# Tuning a nanobody against a Trichococcus protein

The target is a protein kinase domain-containing protein from Trichococcus, and the sequence used may be just one domain of it.

Target sequence: MNLFAVTEVLNEEGISHRSISPTSLRLDWLIDGASRPVIVFDLKANRITPMSDHKYMPKQDKERLRSIVRRCKLKNVH

Starting nanobody, with binding loops CDR1, CDR2 and CDR3: QVQLQESGGGLVQPGGSLRLSCAASGDLSNVESMGWYRQAPGHQRELVAVKFSDGITRYTESVKGRFTISRDNARKMVYLQMNSLKPEDTAVYYCNADIFYETDGFLTYQEYWGQGTQVTVSS

Folding the sequences together gives this model.
């Protein structure tokens, strides 16, 4: 996945994120009133890797992650 | 684990047709999408067609109306019917699959790629 495309989608969705390397983003989610790291987007491997707090994400928010990957895929074509 | 193998590429005259096939093996029950990408020399790999698990399809603008993606779930096959081929369609075509895995509340995402099949459109 392209960093610009992923960052653009995350900004449009209002999702907190930070670069943790040139090829990886960490996403933070509000869980029980606290901002918690939940996933890493590995742009080199085109993979989402869950962090431990990911387990506590509501099911609706996990479905939102699926939609975000779909949008990133469609933006990354060109 | 999923493995993808393309076939059906070859040399064809402008205006001709080809049907690409992608044979998939492994567990496809969790596939989010399957699709076709292409890469011409000196260009980045680009999406050609994609079919999502909910049936939604999308095509890059240059192939709309000429190319059709389809799936045969019983045979674990994905097809790309390419009609009215143009020299600009010359590329290596790759099959792609996206899979989400969910285990014990953890969601992961993985892409899989085939090795590619050459399509050449020339008189």
């Amino acid at each position: 996945m392209n960093l610009f495309a992923v960052t653009e989608v995350l900004n449009e969705e209002g999702i907190s994120h930070r670069s943790i390397s040139p090829t990886s983003l960490r996403l933070d989610w509000l869980i029980d009133g606290a901002s918690r790291p939940v996933i890493v987007f590995d742009l080199k491997a085109n993979r989402i890797t869950p962090m431990s707090d990911h387990k506590y994400m509501p099911k609706q928010d996990k479905e939102r992650l699926r939609s975000i990957v779909r949008r990133c895929k469609l933006k990354n074509v060109h | 684990q999923v493995q993808l193998q393309e076939s059906g590429g070859g040399l064809v005259q402008p205006g001709g047709s080809l049907r690409l096939s992608c044979a998939a093996s492994g567990d496809l029950s969790n596939v989010e999408s399957m699709g076709w990408y292409r890469q011409a020399p000196g260009h980045q790999r680009e999406l050609v067609a994609v079919k999502f698990s909910d049936g939604i399809t999308r095509y890059t603008e240059s192939v709309k109306g000429r190319f059709t993606i389809s799936r045969d779930n019983a045979r674990k096959m994905v097809y790309l019917q390419m009609n009215s081929l143009k020299p600009e369609d010359t590329a290596v075509y790759y099959c792609n699959a996206d899979i989400f895995y969910e285990t014990d509340g953890f969601l992961t995402y993985q892409e899989y790629w085939g090795q590619g099949t050459q399509v050449t459109v020339s008189s």

The target site combines strand residues around I48, helical residues such as H54, R66 and K73, and loop residues near both chain ends. Numbering is sequential along each chain, rather than by an antibody scheme.

All structures and effects here are computed, and none has been confirmed by experiment. Each variant is compared with the parent sequence, the best design up to that point.

## D54G/L107E

What happens when D54 in CDR2, which forms a salt bridge with target R70, is replaced along with L107 in CDR3, which lies against target H54 and R66?

The pair is predicted to destabilize the complex greatly, and no reliable pose emerges. Losing the salt bridge or putting charge in a hydrophobic position could each be responsible.

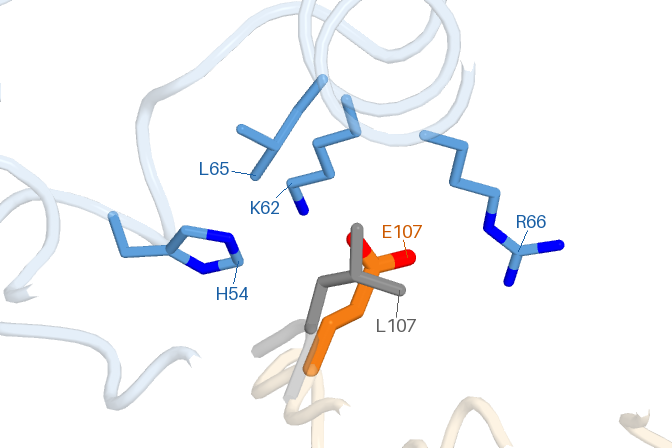
L107E beside target H54, K62, L65 and R66, with the old side chain gray, the new one orange and target residues blue. The close-ups each come from a single predicted structure, whose polar contacts are dashed; the description keeps to bonds found in a majority of the models.

## S33R

S33 in CDR1 hydrogen-bonds to target K73. How does arginine fare there?

It is predicted to weaken binding, and the binder's placement becomes uncertain. A long, positive side chain probably sits poorly beside a lysine.

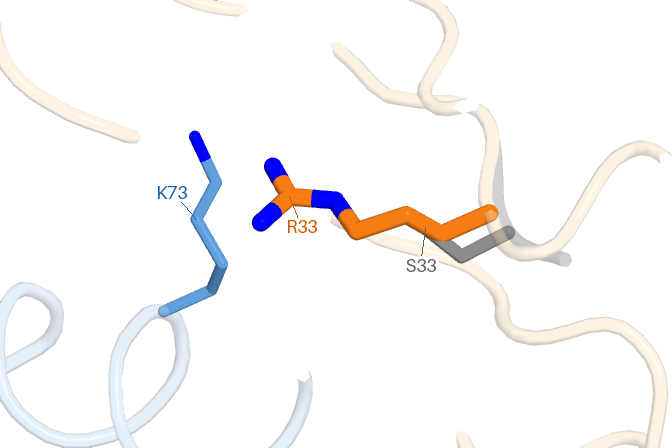
S33R near target K73.

## V50L/T108P

V50 in CDR2 grazes target K73 and L74, while T108 in CDR3 rests on target P50. What do leucine and proline do?

This variant falls far behind in the prediction, without a dependable pose. Leucine may crowd the helix, or proline may distort CDR3.

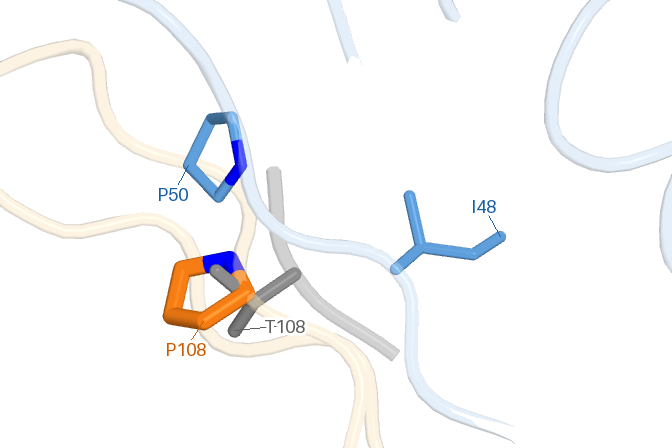
T108P near target I48 and P50.

## T108S/E111Q

What if T108, on target P50, becomes serine while E111, a CDR3 residue hydrogen-bonded to target N46, becomes glutamine?

The combination is predicted to strengthen binding, and both replacements enter the parent sequence. S108 still meets P50, and Q111 pairs backbone to backbone with N46. Binder Q110 gains contacts with target A45 and R47, although binder Y109 leaves N46. CDR3 may fit the target strand better, but neither replacement can be credited alone.

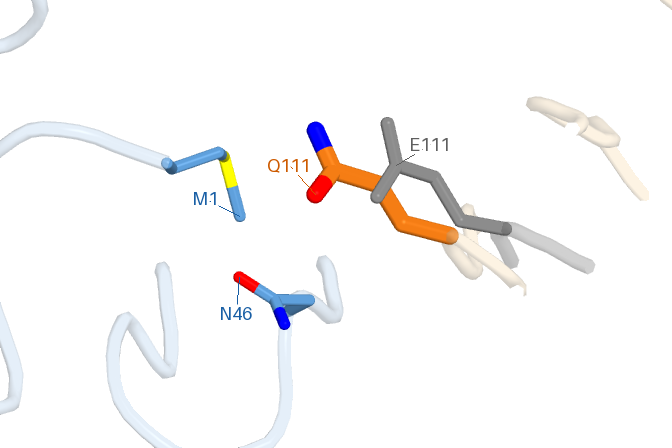
E111Q near target M1 and N46.

## F52E/G105T

F52 in CDR2 covers target R70, K73 and L74, and the backbone of G105 in CDR3 hydrogen-bonds to target K62. What follows from replacing both?

The change is predicted to be very harmful, leaving no trustworthy pose. Glutamate matches the nearby positive charges but gives up the ring's nonpolar surface, and threonine may restrict a bend that glycine allows.

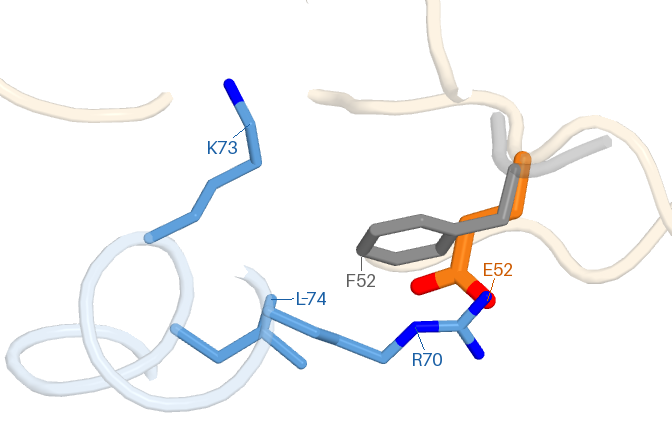
F52E, overlaid on the parent's pose, with target R70, K73 and L74.

## N30I

N30 in CDR1 has no consistent contact with the target. Does isoleucine make a difference?

N30I is predicted to stabilize the complex and is carried forward. I30 only brushes target R66. Elsewhere, binder Y109 and Q111 add contacts with target N46, while binder L107 leaves R66. The effect may be indirect, as the new residue's own contact explains little.

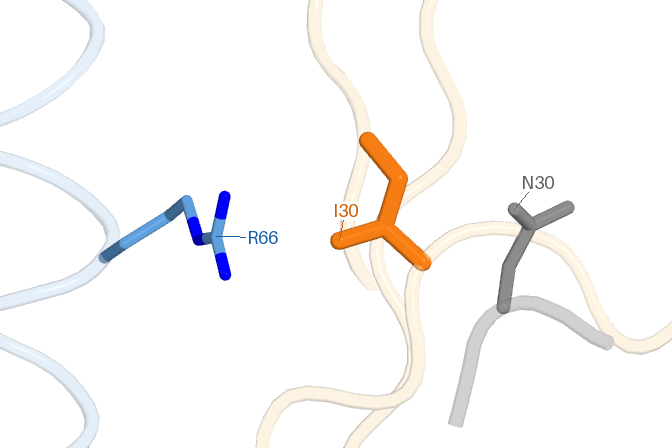
N30I near target R66.

## F52Y/S108T

What does an added hydroxyl do to F52, on target R70, K73 and L74, when S108, on target P50, also returns to threonine?

Binding is predicted to weaken sharply. T108 keeps P50, but Y52 loses K73, as do binder Y37 and V50. Binder Q110 also loses its hydrogen bond to the target N46 backbone. The hydroxyl may disturb the arrangement around K73, though it is not tested alone.

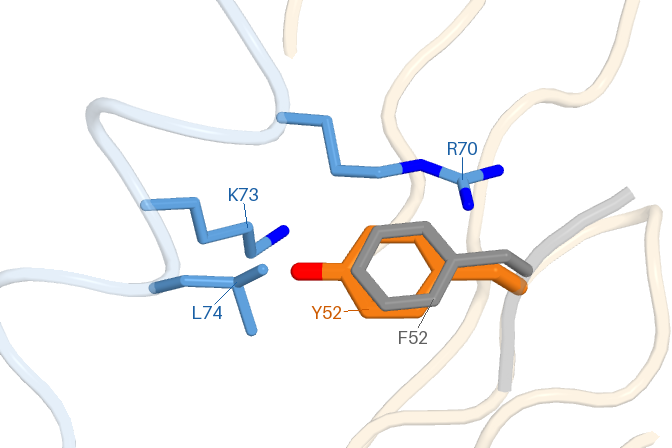
F52Y with target R70, K73 and L74.

## F106Y

F106 in CDR3 lies against target P50, S52, H54 and K55. How does tyrosine compare?

The replacement is predicted to be harmless but no real gain, so the parent sequence stays. Y106 keeps these contacts and adds a hydrogen bond to the S52 backbone. That bond may merely offset the cost of taking the hydroxyl out of water.

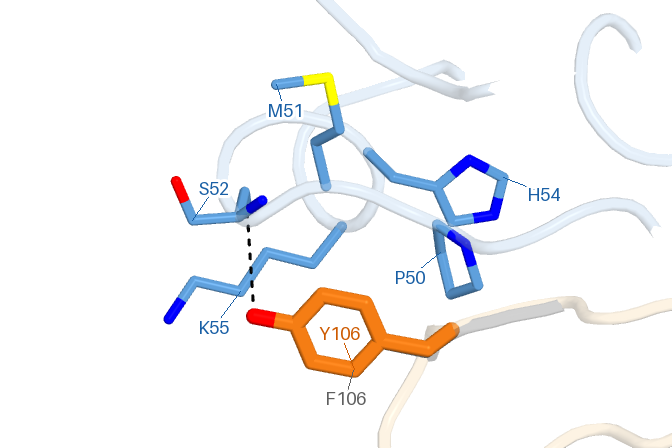
F106Y with target P50, M51, S52, H54 and K55.

## D98E/L107Q

In CDR3, D98 forms a salt bridge with target K73, and L107 now nestles against target K62 and L65. What about a longer acid and a polar amide?

Together they are predicted to destabilize the complex severely, and no pose is convincing. Glutamine may suit the nonpolar surface poorly, but the longer acid could contribute too.

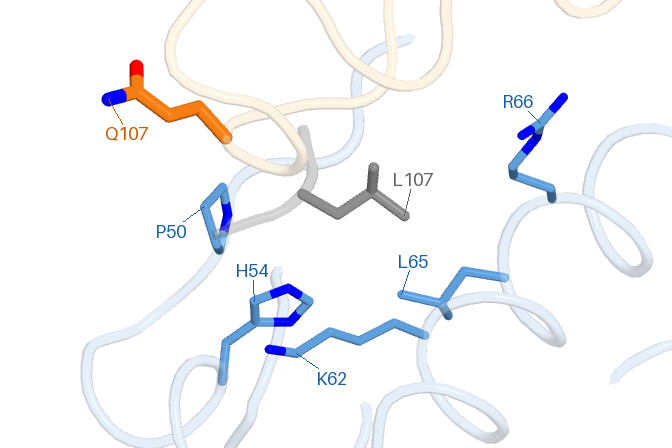
L107Q, overlaid on the parent's pose, with target P50, H54, K62, L65 and R66.

## L107E/Y109T

Y109 in CDR3 touches target M1, N46, R47, I48 and V69, and pairs with the I48 backbone. What if it becomes threonine while L107, on target K62 and L65, becomes glutamate?

The variant comes out far behind in the prediction, with its placement unresolved. Both replacements remove nonpolar surface, which plausibly loosens the loop's hold.

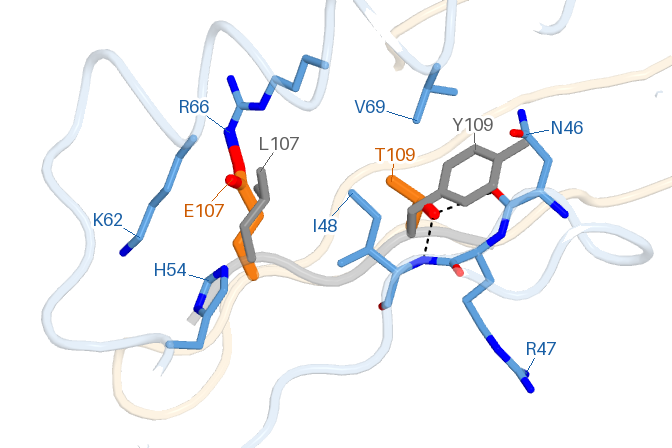
L107E/Y109T with target N46, R47, I48, H54, K62, R66 and V69.

## I30F/D98E

How does the binder respond to enlarging both I30, at the edge of target R66, and D98, paired with target K73?

This is predicted to be harmful. E98 keeps the salt bridge, but F30 finds no lasting contact, and binder Q110 loses its hold on target A45, N46 and R47. The longer acid might shift CDR3, though the two effects cannot be separated.

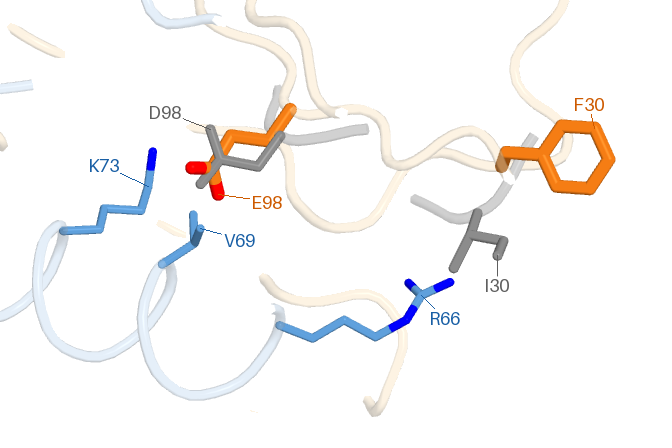
I30F/D98E with target R66, V69 and K73.

## F52Y/Y109M

F52 sits on the target helix around K73, and Y109 spans the target strand, M1 and V69. What do tyrosine and methionine offer in their places?

They are predicted to weaken binding greatly. M109 keeps the strand contacts and V69 but misses M1. Binder positions 37, 50 and 52 again lose K73, a recurrence that casts suspicion on F52Y without isolating it.

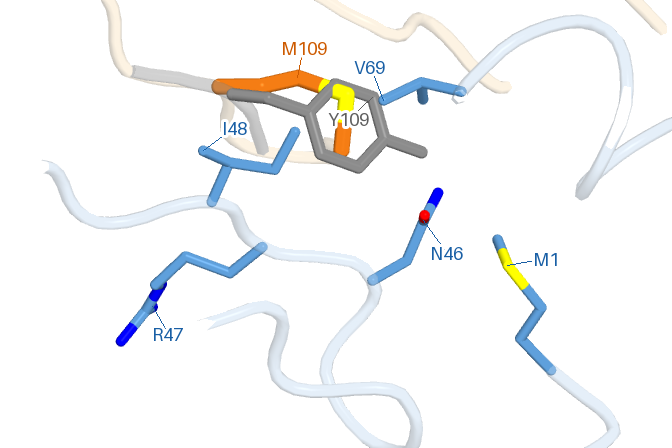
Y109M with target M1, N46, R47, I48 and V69.

## F100W

F100 in CDR3 rests on target L65, R66 and V69. What is the effect of a larger ring?

Tryptophan comes out behind in the prediction. It keeps those contacts and reaches target I48, while binder L107 shifts from L65 to R66. The extra bulk may displace its neighbor, so more contact need not mean a better fit.

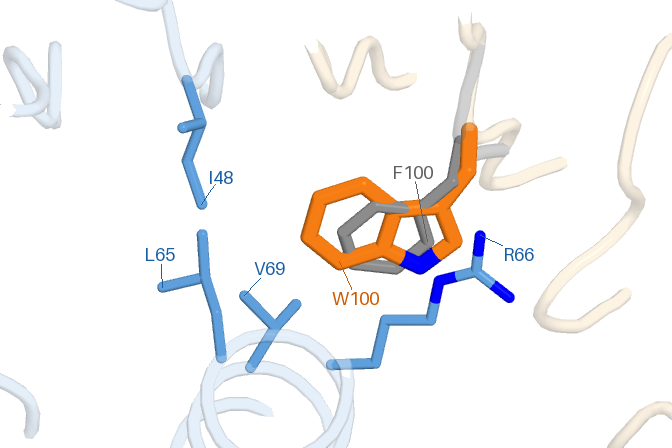
F100W with target I48, L65, R66 and V69.

## F106L/S108T

F106 covers target P50, S52, H54 and K55, and S108 also meets P50. How do leucine and threonine perform?

The pair is predicted to destabilize the complex. L106 loses S52, while T108 keeps P50. As in the earlier S108T variant, binder Q110 loses its bond to the target N46 backbone, so either replacement may matter.

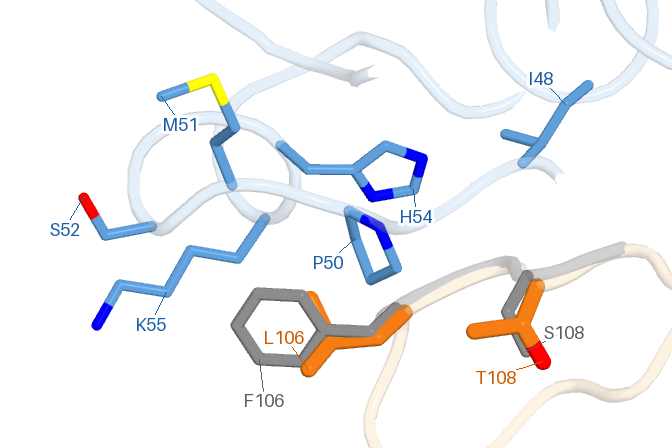
F106L/S108T with target I48, P50, M51, S52, H54 and K55.

## Y109I

What happens when Y109, which touches target M1, N46, R47, I48 and V69, is the only residue replaced?

Isoleucine is predicted to weaken binding. It retains I48, including the backbone pairing, and V69, but loses the rest. Binder L107 also leaves target K62 and L65. Hydrophobicity alone seems insufficient without tyrosine's shape and reach.

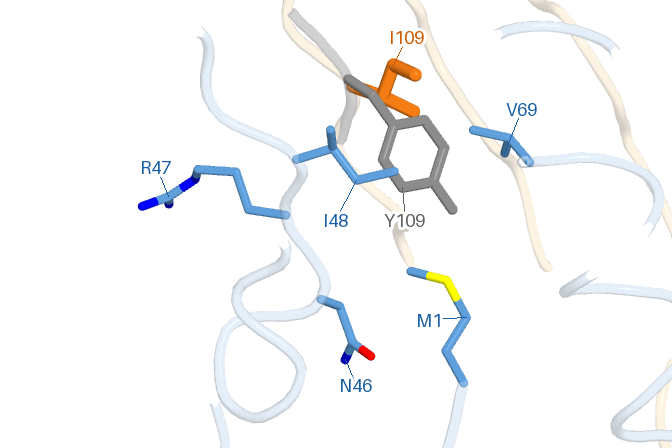
Y109I with target M1, N46, R47, I48 and V69.

## S33A/F106G

S33 now only skims target K73, whereas F106 covers the target patch from P50 to K55. What comes of trimming both?

The prediction puts this variant behind. A33 settles against K73, but G106 scarcely reaches P50 and H54, and binder G105 loses its bond to target K62. The missing ring and a looser loop are plausible causes.

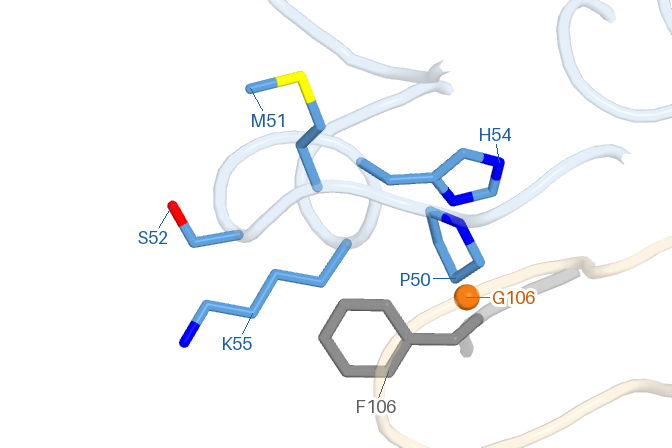
F106G with target P50, M51, S52, H54 and K55.

## I30F/Y109N

What if I30, next to target R66, gains a ring while Y109, on the target strand, M1 and V69, gives one up?

The exchange is predicted to be harmful. F30 has no steady partner. N109 hydrogen-bonds to the target N46 and I48 backbones and touches R47, but loses M1 and V69. These polar bonds, and new binder contacts with target H78, apparently do not make up for lost packing.

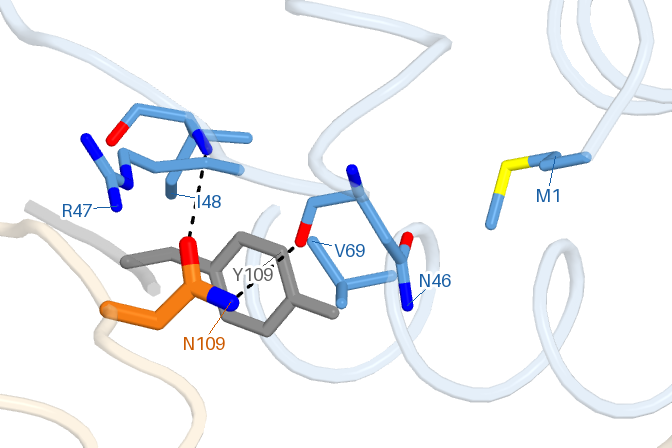
Y109N with target M1, N46, R47, I48 and V69.

## I56W/R58K

In CDR2, I56 makes slight contact with target R70, and R58 leans on target L74. What do tryptophan and lysine bring?

They are predicted to be helpful, and both are kept. W56 lies against L74, while K58 touches both L74 and target V77. Fuller coverage of this hydrophobic patch probably explains the gain, though each replacement's share is unknown.

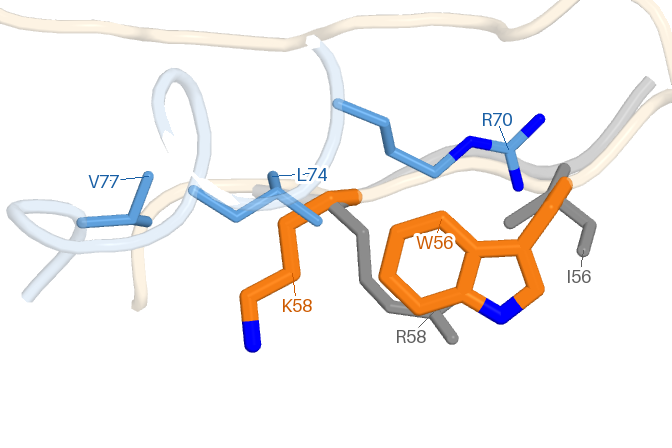
I56W/R58K with target R70, L74 and V77.

## What this target wants from a binder

The best design carries N30I/I56W/R58K/T108S/E111Q. It is predicted to bind far more strongly than the starting nanobody, with a confidently modelled interface.

Final sequence: QVQLQESGGGLVQPGGSLRLSCAASGDLSIVESMGWYRQAPGHQRELVAVKFSDGWTKYTESVKGRFTISRDNARKMVYLQMNSLKPEDTAVYYCNADIFYETDGFLSYQQYWGQGTQVTVSS

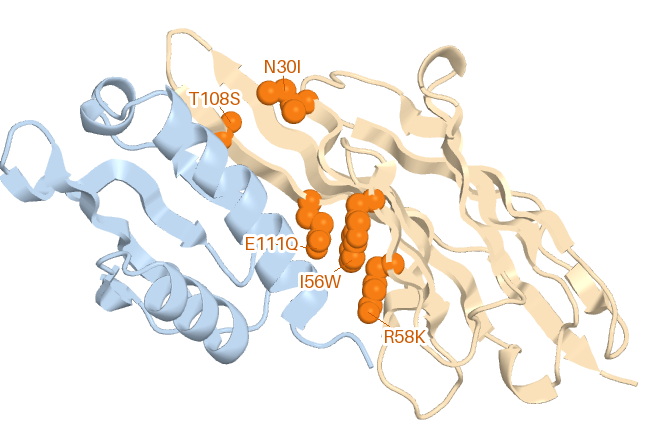
The final complex, with the target pale blue, the binder pale orange and side chains that differ from the start as orange spheres.

Along the target's basic helix, the predictions favor acids at binder positions 32, 54 and 98, facing R66, R70 and K73. They also favor keeping F52 against that helix, with W56 and K58 covering the L74 and V77 patch.

In CDR3, they favor phenylalanine at 100, phenylalanine or tyrosine at 106, leucine at 107 and tyrosine at 109. S108 and Q111 together accompany closer contact between Q110 and the target strand. In CDR1, isoleucine is preferred at 30, for unclear reasons.

The predictions argue against arginine at 33, tryptophan at 100 and isoleucine at 109. Less certainly, because these come only in pairs, they discourage tyrosine or glutamate at 52, polar residues at 107 and loss of the ring at 106.